Engineer: The target is a transcription regulator PadR N-terminal domain-containing protein from Ignavibacteria.
Target sequence: MKFLSRKEELILLTIWKLKNNAYGVTIREQIADSTGKYWSIGAVYDVLDRLVSKGYLYAESSQPTAERGGKSKRFYFLTKKGHNLLLEIKSLEESMWADLPSPLLKKS
Starting binder, a minibinder: SSAALAALRRKRRRYERHMRRLRRRLRRRLAGDDDDDDDDDDEEAAALFGLSPNFSPEVKLGYLSDMEDLFDIMEAELEAQ

The two are predicted to dock like this:
């Protein structure tokens, strides 16, 4: 089983939520909506490039549209490999959360 | 505030000339034109815009397009204040 960093997992889930509308700005905005934290666009692109390199995303540049102010955008999509990895990680996490005992917490 | 908006617009004007030059160079590279000085320009771009020099020209163009959108968004938010 391959492991993802928390940032990589967050980006993949964010792209899944955005369907066909995932590009750097929308990804950044959705992460902020989900987590309350704005990433730099550089940090977003660093994670995107790694995920494409690992085969979990693919990217396409689109023609400009009036809706986006006439600018060409680079869109990102989950691959089947990326989608299946997210499901595998979710299943593992569900197993690890199951049947947790009451925590033994020490008063400090 | 109007002071924060003015500061943002000054920052944007500083970058616009460099963005246009870099975007034009990247489009020439994608078109298969001569690229004899690309490594030095890529390192300057990385320093100025925080771009990785290892990104492909298509990725760099997308990055620059997103930076322009972020300037538009931030200006609109400050104008609404």
């Amino acid at each position: 089983m391959k492991f993802l960093s928390r940032k990589e997992e967050l980006i993949l889930l964010t792209i899944w939520k955005l369907k066909n509308n995932a590009y750097g700005v929308t990804i950044r905005e959705q992460i902020a909506d989900s987590t309350g934290k704005y990433w730099s666009i550089g940090a977003v692109y660093d994670v995107l490039d790694r995920l494409v390199s690992k085969g979990y995303l693919y990217a396409e540049s689109s023609q400009p549209t009036a809706e986006r102010g006439g600018k060409s955008k680079r869109f990102y999509f989950l691959t089947k490999k990326g989608h299946n990895l997210l499901l595998e990680i979710k299943s593992l996490e569900e197993s690890m959360w199951a049947d947790l005992p009451s925590p033994l917490l020490k008063k400090s | 505030s109007s002071a924060a908006l003015a500061a943002l617009r000054r920052k944007r004007r500083r970058y616009e000339r460099h963005m246009r030059r870099l975007r034009r160079r990247l489009r020439r590279r994608l078109a298969g034109d001569d690229d004899d000085d690309d490594d030095d320009d890529d390192e300057e771009a990385a320093a100025l815009f925080g771009l990785s020099p290892n990104f492909s020209p298509e990725v760099k163009l997308g990055y620059l397009s997103d930076m322009e959108d972020l300037f538009d968004i931030m200006e609109a938010e400050l104008e609404a204040q």
Every structure and binding outcome discussed here is a computer estimate drawn from predicted interfaces; none has been measured.

Engineer: Trial 1 makes D66Y and L70E, both in the binder's helix 3. What happens?

Analyst: The pair is predicted to weaken binding greatly, so the parent sequence stays. In the parent, Asp66 bonds to the target's Tyr45 and the backbone of Gly24, and pairs with Lys73; Leu70 packs against Val25, Arg28 and Ile41. With both mutations, the model finds no reliable placement for the binder. Probably the neutral, bulky Tyr66 cannot replace a small acid, and a charged Glu70 suits a greasy contact poorly.

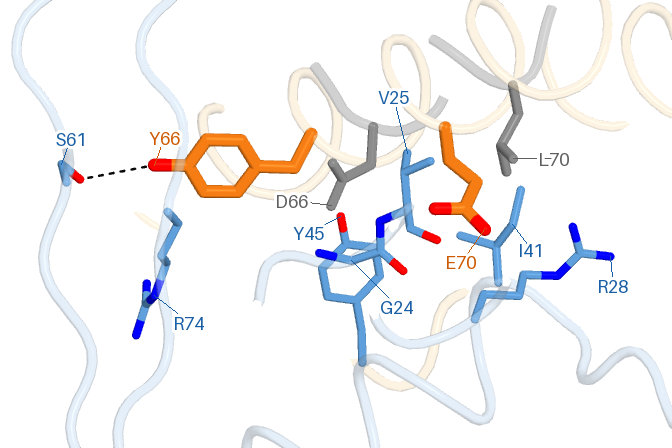
D66Y and L70E, with the old side chains in gray, the new ones in orange and target residues, including Gly24, Val25, Ile41 and Tyr45, in blue. Only one of the repeated predictions is pictured each time, with dashes for its possible hydrogen bonds; a bond that most other predictions lack is treated as absent in the text.

Engineer: Trial 2 tries gentler swaps at the same positions, D66Q and L70I.

Analyst: Binding is again far less likely, by the model, and neither mutation is kept. The docked arrangement is lost, so no new contacts can be trusted. Gln66 is polar but uncharged, which likely costs the attraction to the target's Lys73. Ile70 is still greasy but differently shaped; whether it does harm by itself is unresolved.

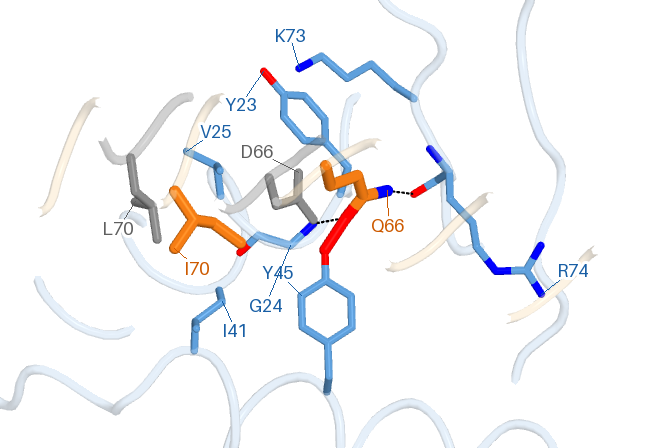
D66Q and L70I, drawn with target residues Gly24, Val25, Ile41, Tyr45 and Lys73.

Engineer: Trial 3 moves along the helix with V59I and Y63W.

Analyst: The model expects a large loss of binding, and the parent sequence is unchanged. Val59 originally packs on the target's Tyr45 and Arg74. Tyr63 lies against Ile41, Gly42 and Tyr45, while its backbone hydrogen-bonds to Tyr45. No dependable pose survives the double mutation. Both new side chains are larger, so crowding is a plausible cause, though the trial cannot say at which position.

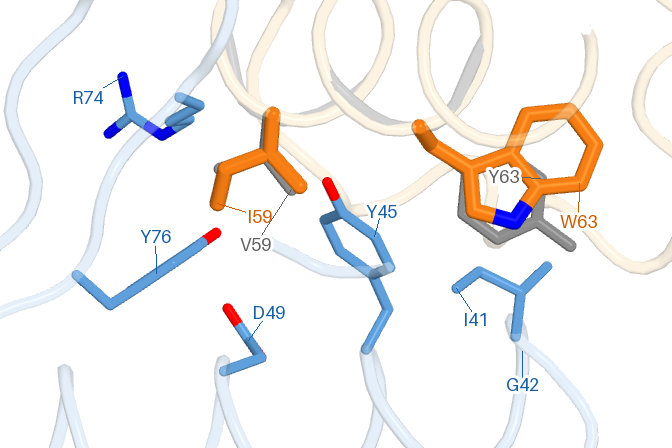
V59I and Y63W, near target residues Ile41, Gly42, Tyr45 and Arg74.

Engineer: Trial 4 combines D66V with D72E, also in helix 3.

Analyst: This pair is predicted to weaken binding severely, and it is dropped. Val66 is compact but has no charge or polar group with which to replace Asp66's bonds to Gly24 and Tyr45 or its pairing with Lys73. Asp72 forms a salt bridge with the target's Lys71, and Glu72 keeps that negative charge. The loss of polarity at 66 is therefore the likelier problem, but the predicted interface falls apart as a whole.

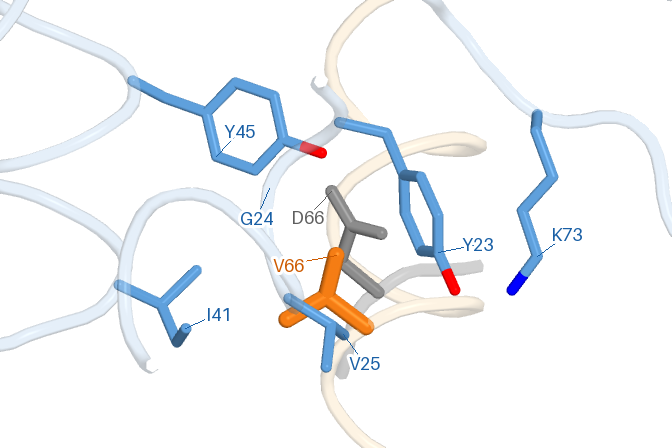
D66V, with target residues Gly24, Val25, Ile41, Tyr45 and Lys73.

Engineer: Trial 5 makes E58G and Y63L.

Analyst: It is less likely to bind, by the model, a plain loss rather than a collapse. The parent sequence carries on. Glu58's salt bridge with the target's Arg74 disappears, leaving Gly58 only a faint touch there. Leu63 still packs on Ile41 and Tyr45 but loses Gly42 and the backbone hydrogen bond to Tyr45. Phe55 picks up packing on Asp46, evidently too little to compensate for the lost charge and aromatic ring.

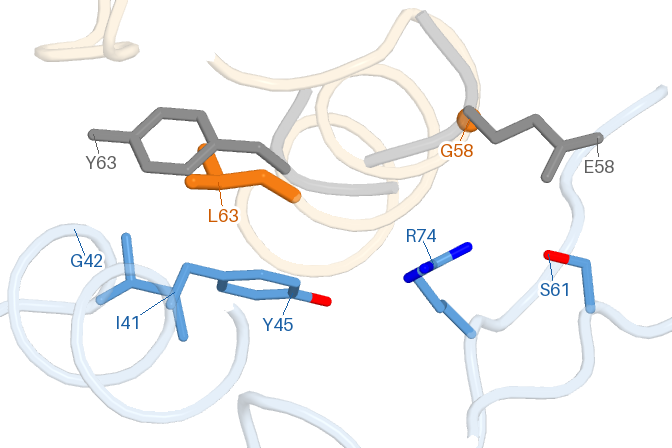
E58G and Y63L, with target residues Ile41, Gly42, Tyr45 and Arg74.

Engineer: Trial 6 keeps the acids but changes their lengths: E58D and D69E.

Analyst: Predicted binding is essentially unchanged, and neither mutation is carried forward. The shorter Asp58 loses the salt bridge with Arg74. Glu69 gives up Asp69's pairing with Lys71 but keeps the one with Lys73, and adds a hydrogen bond to Tyr23 and packing on Tyr23 and Val25. The longer acid's extra reach may offset what is lost at 58.

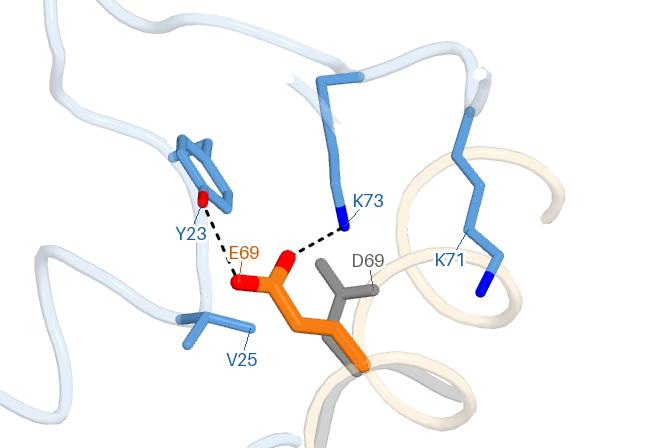
D69E, beside target residues Tyr23, Val25, Lys71 and Lys73.

Engineer: Trial 7 is D66F with E68R.

Analyst: Binding is predicted to suffer badly, and the parent sequence stands. Phe66 is large and cannot hydrogen-bond through its side chain, unlike Asp66. Glu68 starts out in a salt bridge with the target's Lys71, so Arg68 would set positive against positive. Either change could contribute to the loss of a credible pose.

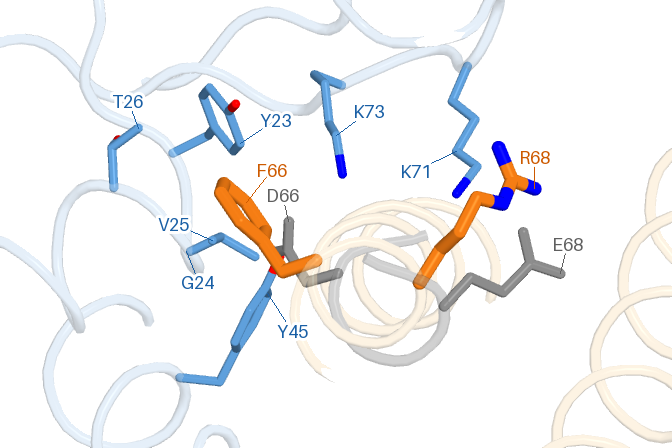
D66F and E68R laid onto the earlier design's pose, near target residues Gly24, Tyr45, Lys71 and Lys73.

Engineer: Trial 8 swaps greasy residues for greasy ones: F55L, in the loop before helix 3, and L70F.

Analyst: The model forecasts much weaker binding, so both are set aside. Phe55 packs on the target's Tyr45 and Asp49, and Leu55 lacks its aromatic ring. Phe70 is bulkier than the leucine that sits against Val25, Arg28 and Ile41. Greasiness alone seems not to be enough, with size and shape likely to matter too, but the two effects cannot be separated.

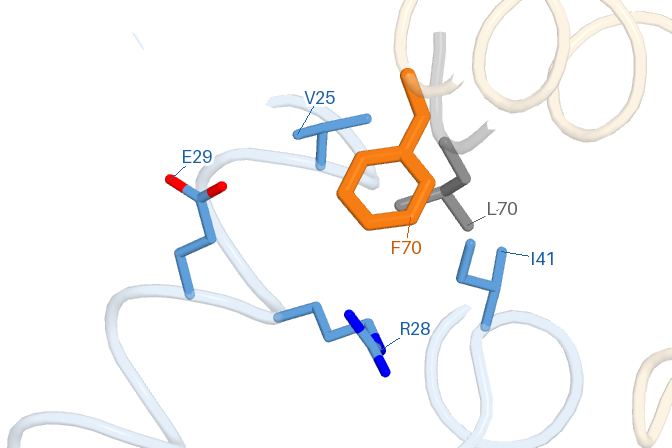
L70F, with target residues Val25, Arg28, Glu29 and Ile41.

Engineer: Trial 9 puts E58H and D69N into the same parent.

Analyst: A large drop in binding is predicted, and the parent sequence does not change. Here the pose survives, but His58 barely reaches Arg74, and Asn69 has only weak contact with Val25, Lys71 and Lys73. Ser65 and Asp66 also lose their bonds to Lys73. New packing by Met67 on Ile41 and Glu68 on Lys71 does not make up for it. The likely reason is the loss of negative charge opposite a basic patch.

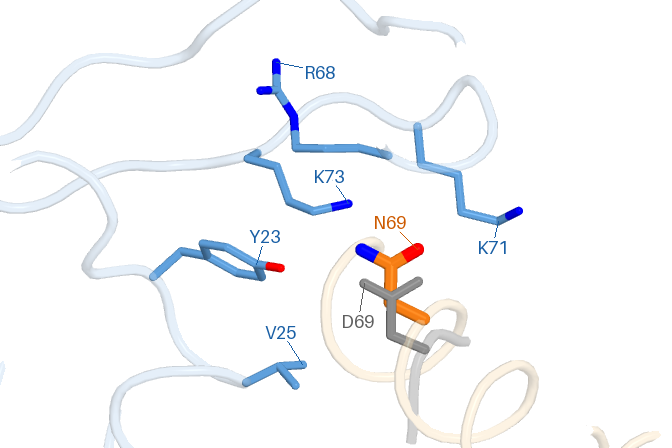
D69N, with target residues Tyr23, Val25, Lys71 and Lys73.

Engineer: Trial 10 brings D69E back, this time with F55Y.

Analyst: This combination is predicted to strengthen binding, and both mutations enter the parent sequence. Tyr55 keeps the packing on Tyr45 and Asp49 and adds hydrogen bonds to Asp46, at both its side chain and its backbone. Glu69 makes the same contacts with Tyr23, Val25 and Lys73 as in trial 6. Tyrosine's hydroxyl, which phenylalanine lacks, probably helps, though F55Y is never tested alone.

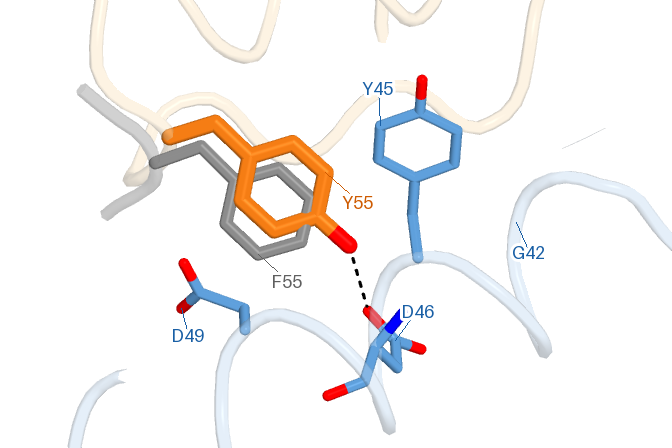
F55Y, near target residues Gly42, Tyr45, Asp46 and Asp49.

Engineer: On that new parent, trial 11 makes R27A in helix 1 and Y63W in helix 3.

Analyst: The result is less likely to bind, by the model, and is not kept. Position 27 has no steady target contact before or after. Trp63 keeps its backbone hydrogen bond to Tyr45 and its packing on Ile41 and Tyr45, but loses Gly42, and Asp66 no longer packs on Tyr45. Ser65 and Met67 gain some packing. The larger ring system may fit less neatly here.

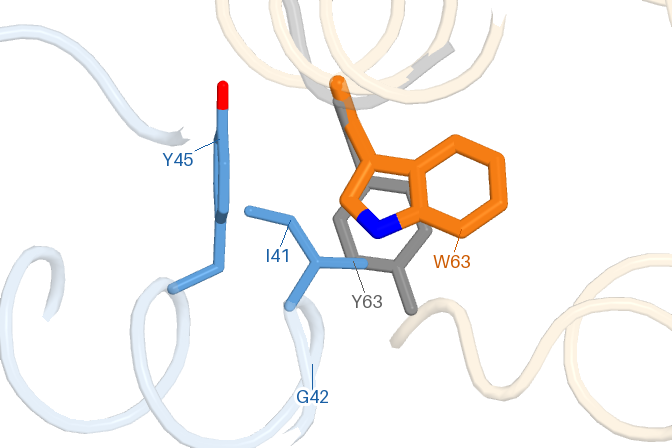
Y63W, with target residues Ile41, Gly42 and Tyr45.

Engineer: Trial 12 tests D66E together with L70A.

Analyst: Binding is predicted to fall sharply, and the parent sequence holds. Glu66 keeps the negative charge but is longer than aspartate, while Ala70 offers much less greasy surface to Val25, Arg28 and Ile41. Size is the common thread, yet without a trustworthy pose the blame cannot be divided.

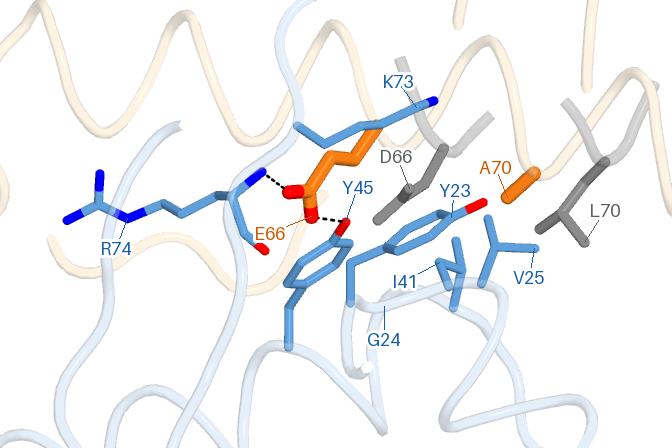
D66E and L70A, with target residues Gly24, Val25, Ile41, Tyr45 and Lys73.

Engineer: Trial 13 changes G62A and E77R, both in helix 3.

Analyst: The model predicts stronger binding, and both mutations join the parent sequence. Ala62 retains the backbone hydrogen bond to Tyr45 and adds packing on Arg74. Glu77 has no steady contact, whereas Arg77 forms a salt bridge with the target's Glu29 and a hydrogen bond to Tyr38. Reversing the charge opposite Glu29 is a sensible explanation, but the share owed to each mutation is unknown.

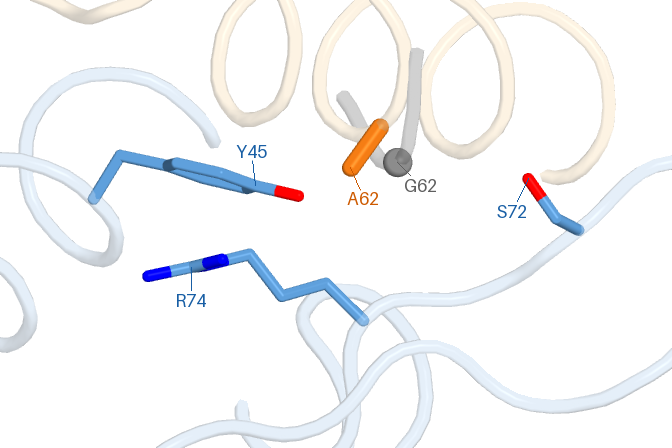
G62A, beside target residues Tyr45, Ser72 and Arg74.

Engineer: Trial 14 makes E16Q in helix 1 and P57D at the start of helix 3.

Analyst: Predicted binding hardly moves, so the parent sequence remains. Neither position has a steady target contact before or after, which fits the flat result. Glu68 does lose its salt bridge with Lys71, apparently at little cost.

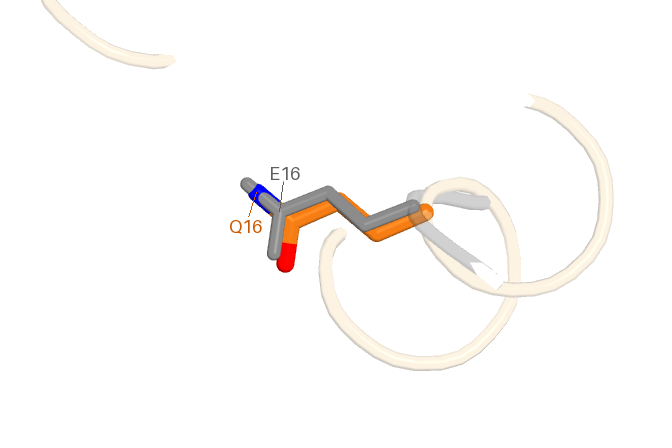
E16Q, with no target residue close enough to be drawn.

Engineer: Trial 15 places leucine at two neighboring sites, Y63L and D66L.

Analyst: It is predicted to weaken binding drastically, and neither leucine is kept. In this parent, Tyr63's side chain also hydrogen-bonds to the backbone of Gly42. Leucine can make no such bond at 63, nor can it replace Asp66's polar and charged contacts. That shared loss of polarity is a reasonable cause of the failed pose.

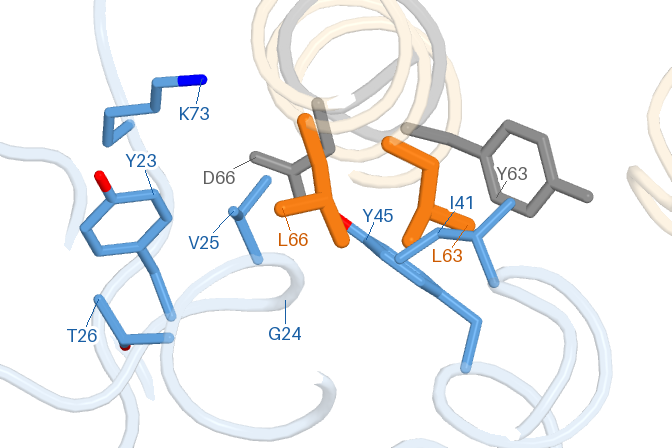
Y63L and D66L laid onto the earlier design's pose, with target residues Gly24, Ile41, Tyr45 and Lys73.

Engineer: Trial 16 pairs V59L with E69D, which restores the original residue at 69.

Analyst: The model rates binding as weaker, and the parent sequence keeps Val59 and Glu69. Leu59 actually gains packing on Asp49. Asp69 regains its salt bridge with Lys71 but gives up Tyr23 and Val25. The shorter acid's reduced reach may explain the loss, though V59L could share in it.

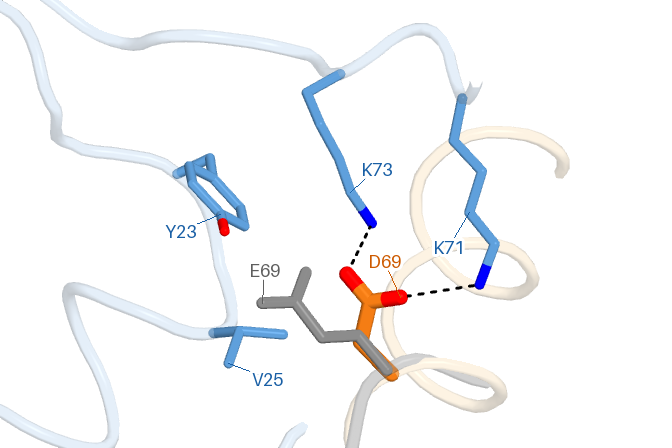
E69D, with target residues Tyr23, Val25, Lys71 and Lys73.

Engineer: Trial 17 combines Y55L with D66F.

Analyst: A steep loss of binding is predicted, and the parent sequence is retained. Leu55 cannot form Tyr55's hydrogen bonds to Asp46, and Phe66 cannot reproduce Asp66's polar contacts. Losing polarity at both sites plausibly undoes the pose.

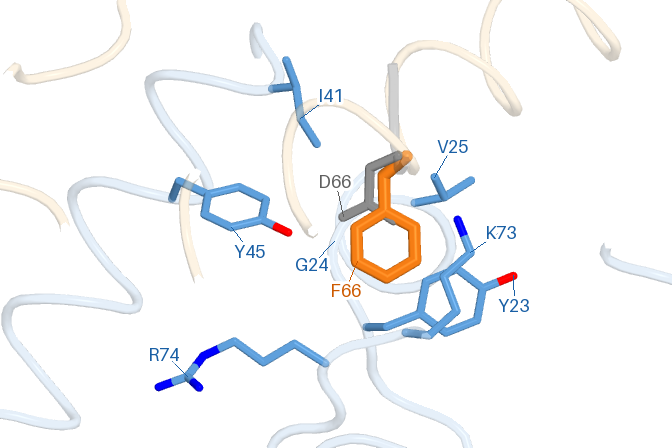
D66F laid onto the earlier design's pose, with target residues Gly24, Val25, Ile41, Tyr45 and Lys73.

Engineer: Which sequence stands as the overall best?

Analyst: The parent from trial 13, carrying F55Y, G62A, D69E and E77R. It is predicted to bind far more strongly than the starting design.
Final sequence: SSAALAALRRKRRRYERHMRRLRRRLRRRLAGDDDDDDDDDDEEAAALFGLSPNYSPEVKLAYLSDMEELFDIMEARLEAQ

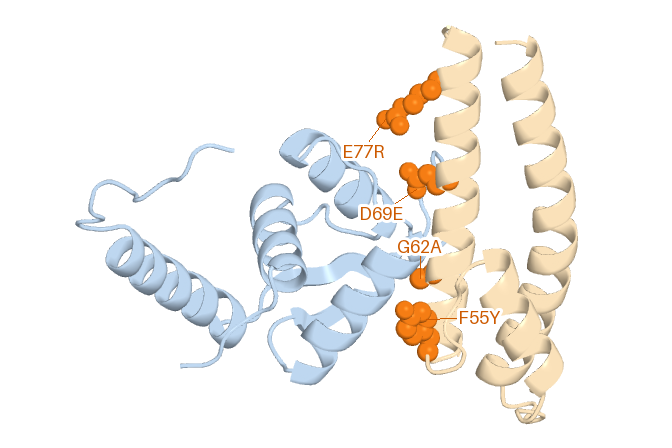
The whole final complex, with the target in pale blue, the binder in pale orange and the side chains that differ from the start as orange spheres.

Engineer: What does this target want from a binder?

Analyst: The predictions favor one helix that sets greasy and aromatic side chains against Val25, Ile41 and Tyr45, and acids against Lys71 and Lys73. Position 66 looks most demanding: it wants a compact acid, and every substitute tried there, even glutamate, comes with a large loss, though always alongside another mutation. Position 70 favors leucine; charged, smaller, larger and reshaped replacements all sit in failed pairs.

At 63, tyrosine is favored over leucine and tryptophan, again only in paired tests. At 55, an aromatic residue is favored, ideally tyrosine to reach Asp46. At 69, keep an acid, with glutamate probably better than aspartate. Small residues suit 59 and 62, where valine and alanine pack on Arg74, and an arginine at 77 can meet Glu29.

What to avoid is neutralizing the acids that face the lysines, or adding bulk along the packed face of the helix. Single-mutation tests at 66 and 70 would show how much of each loss belongs to each position.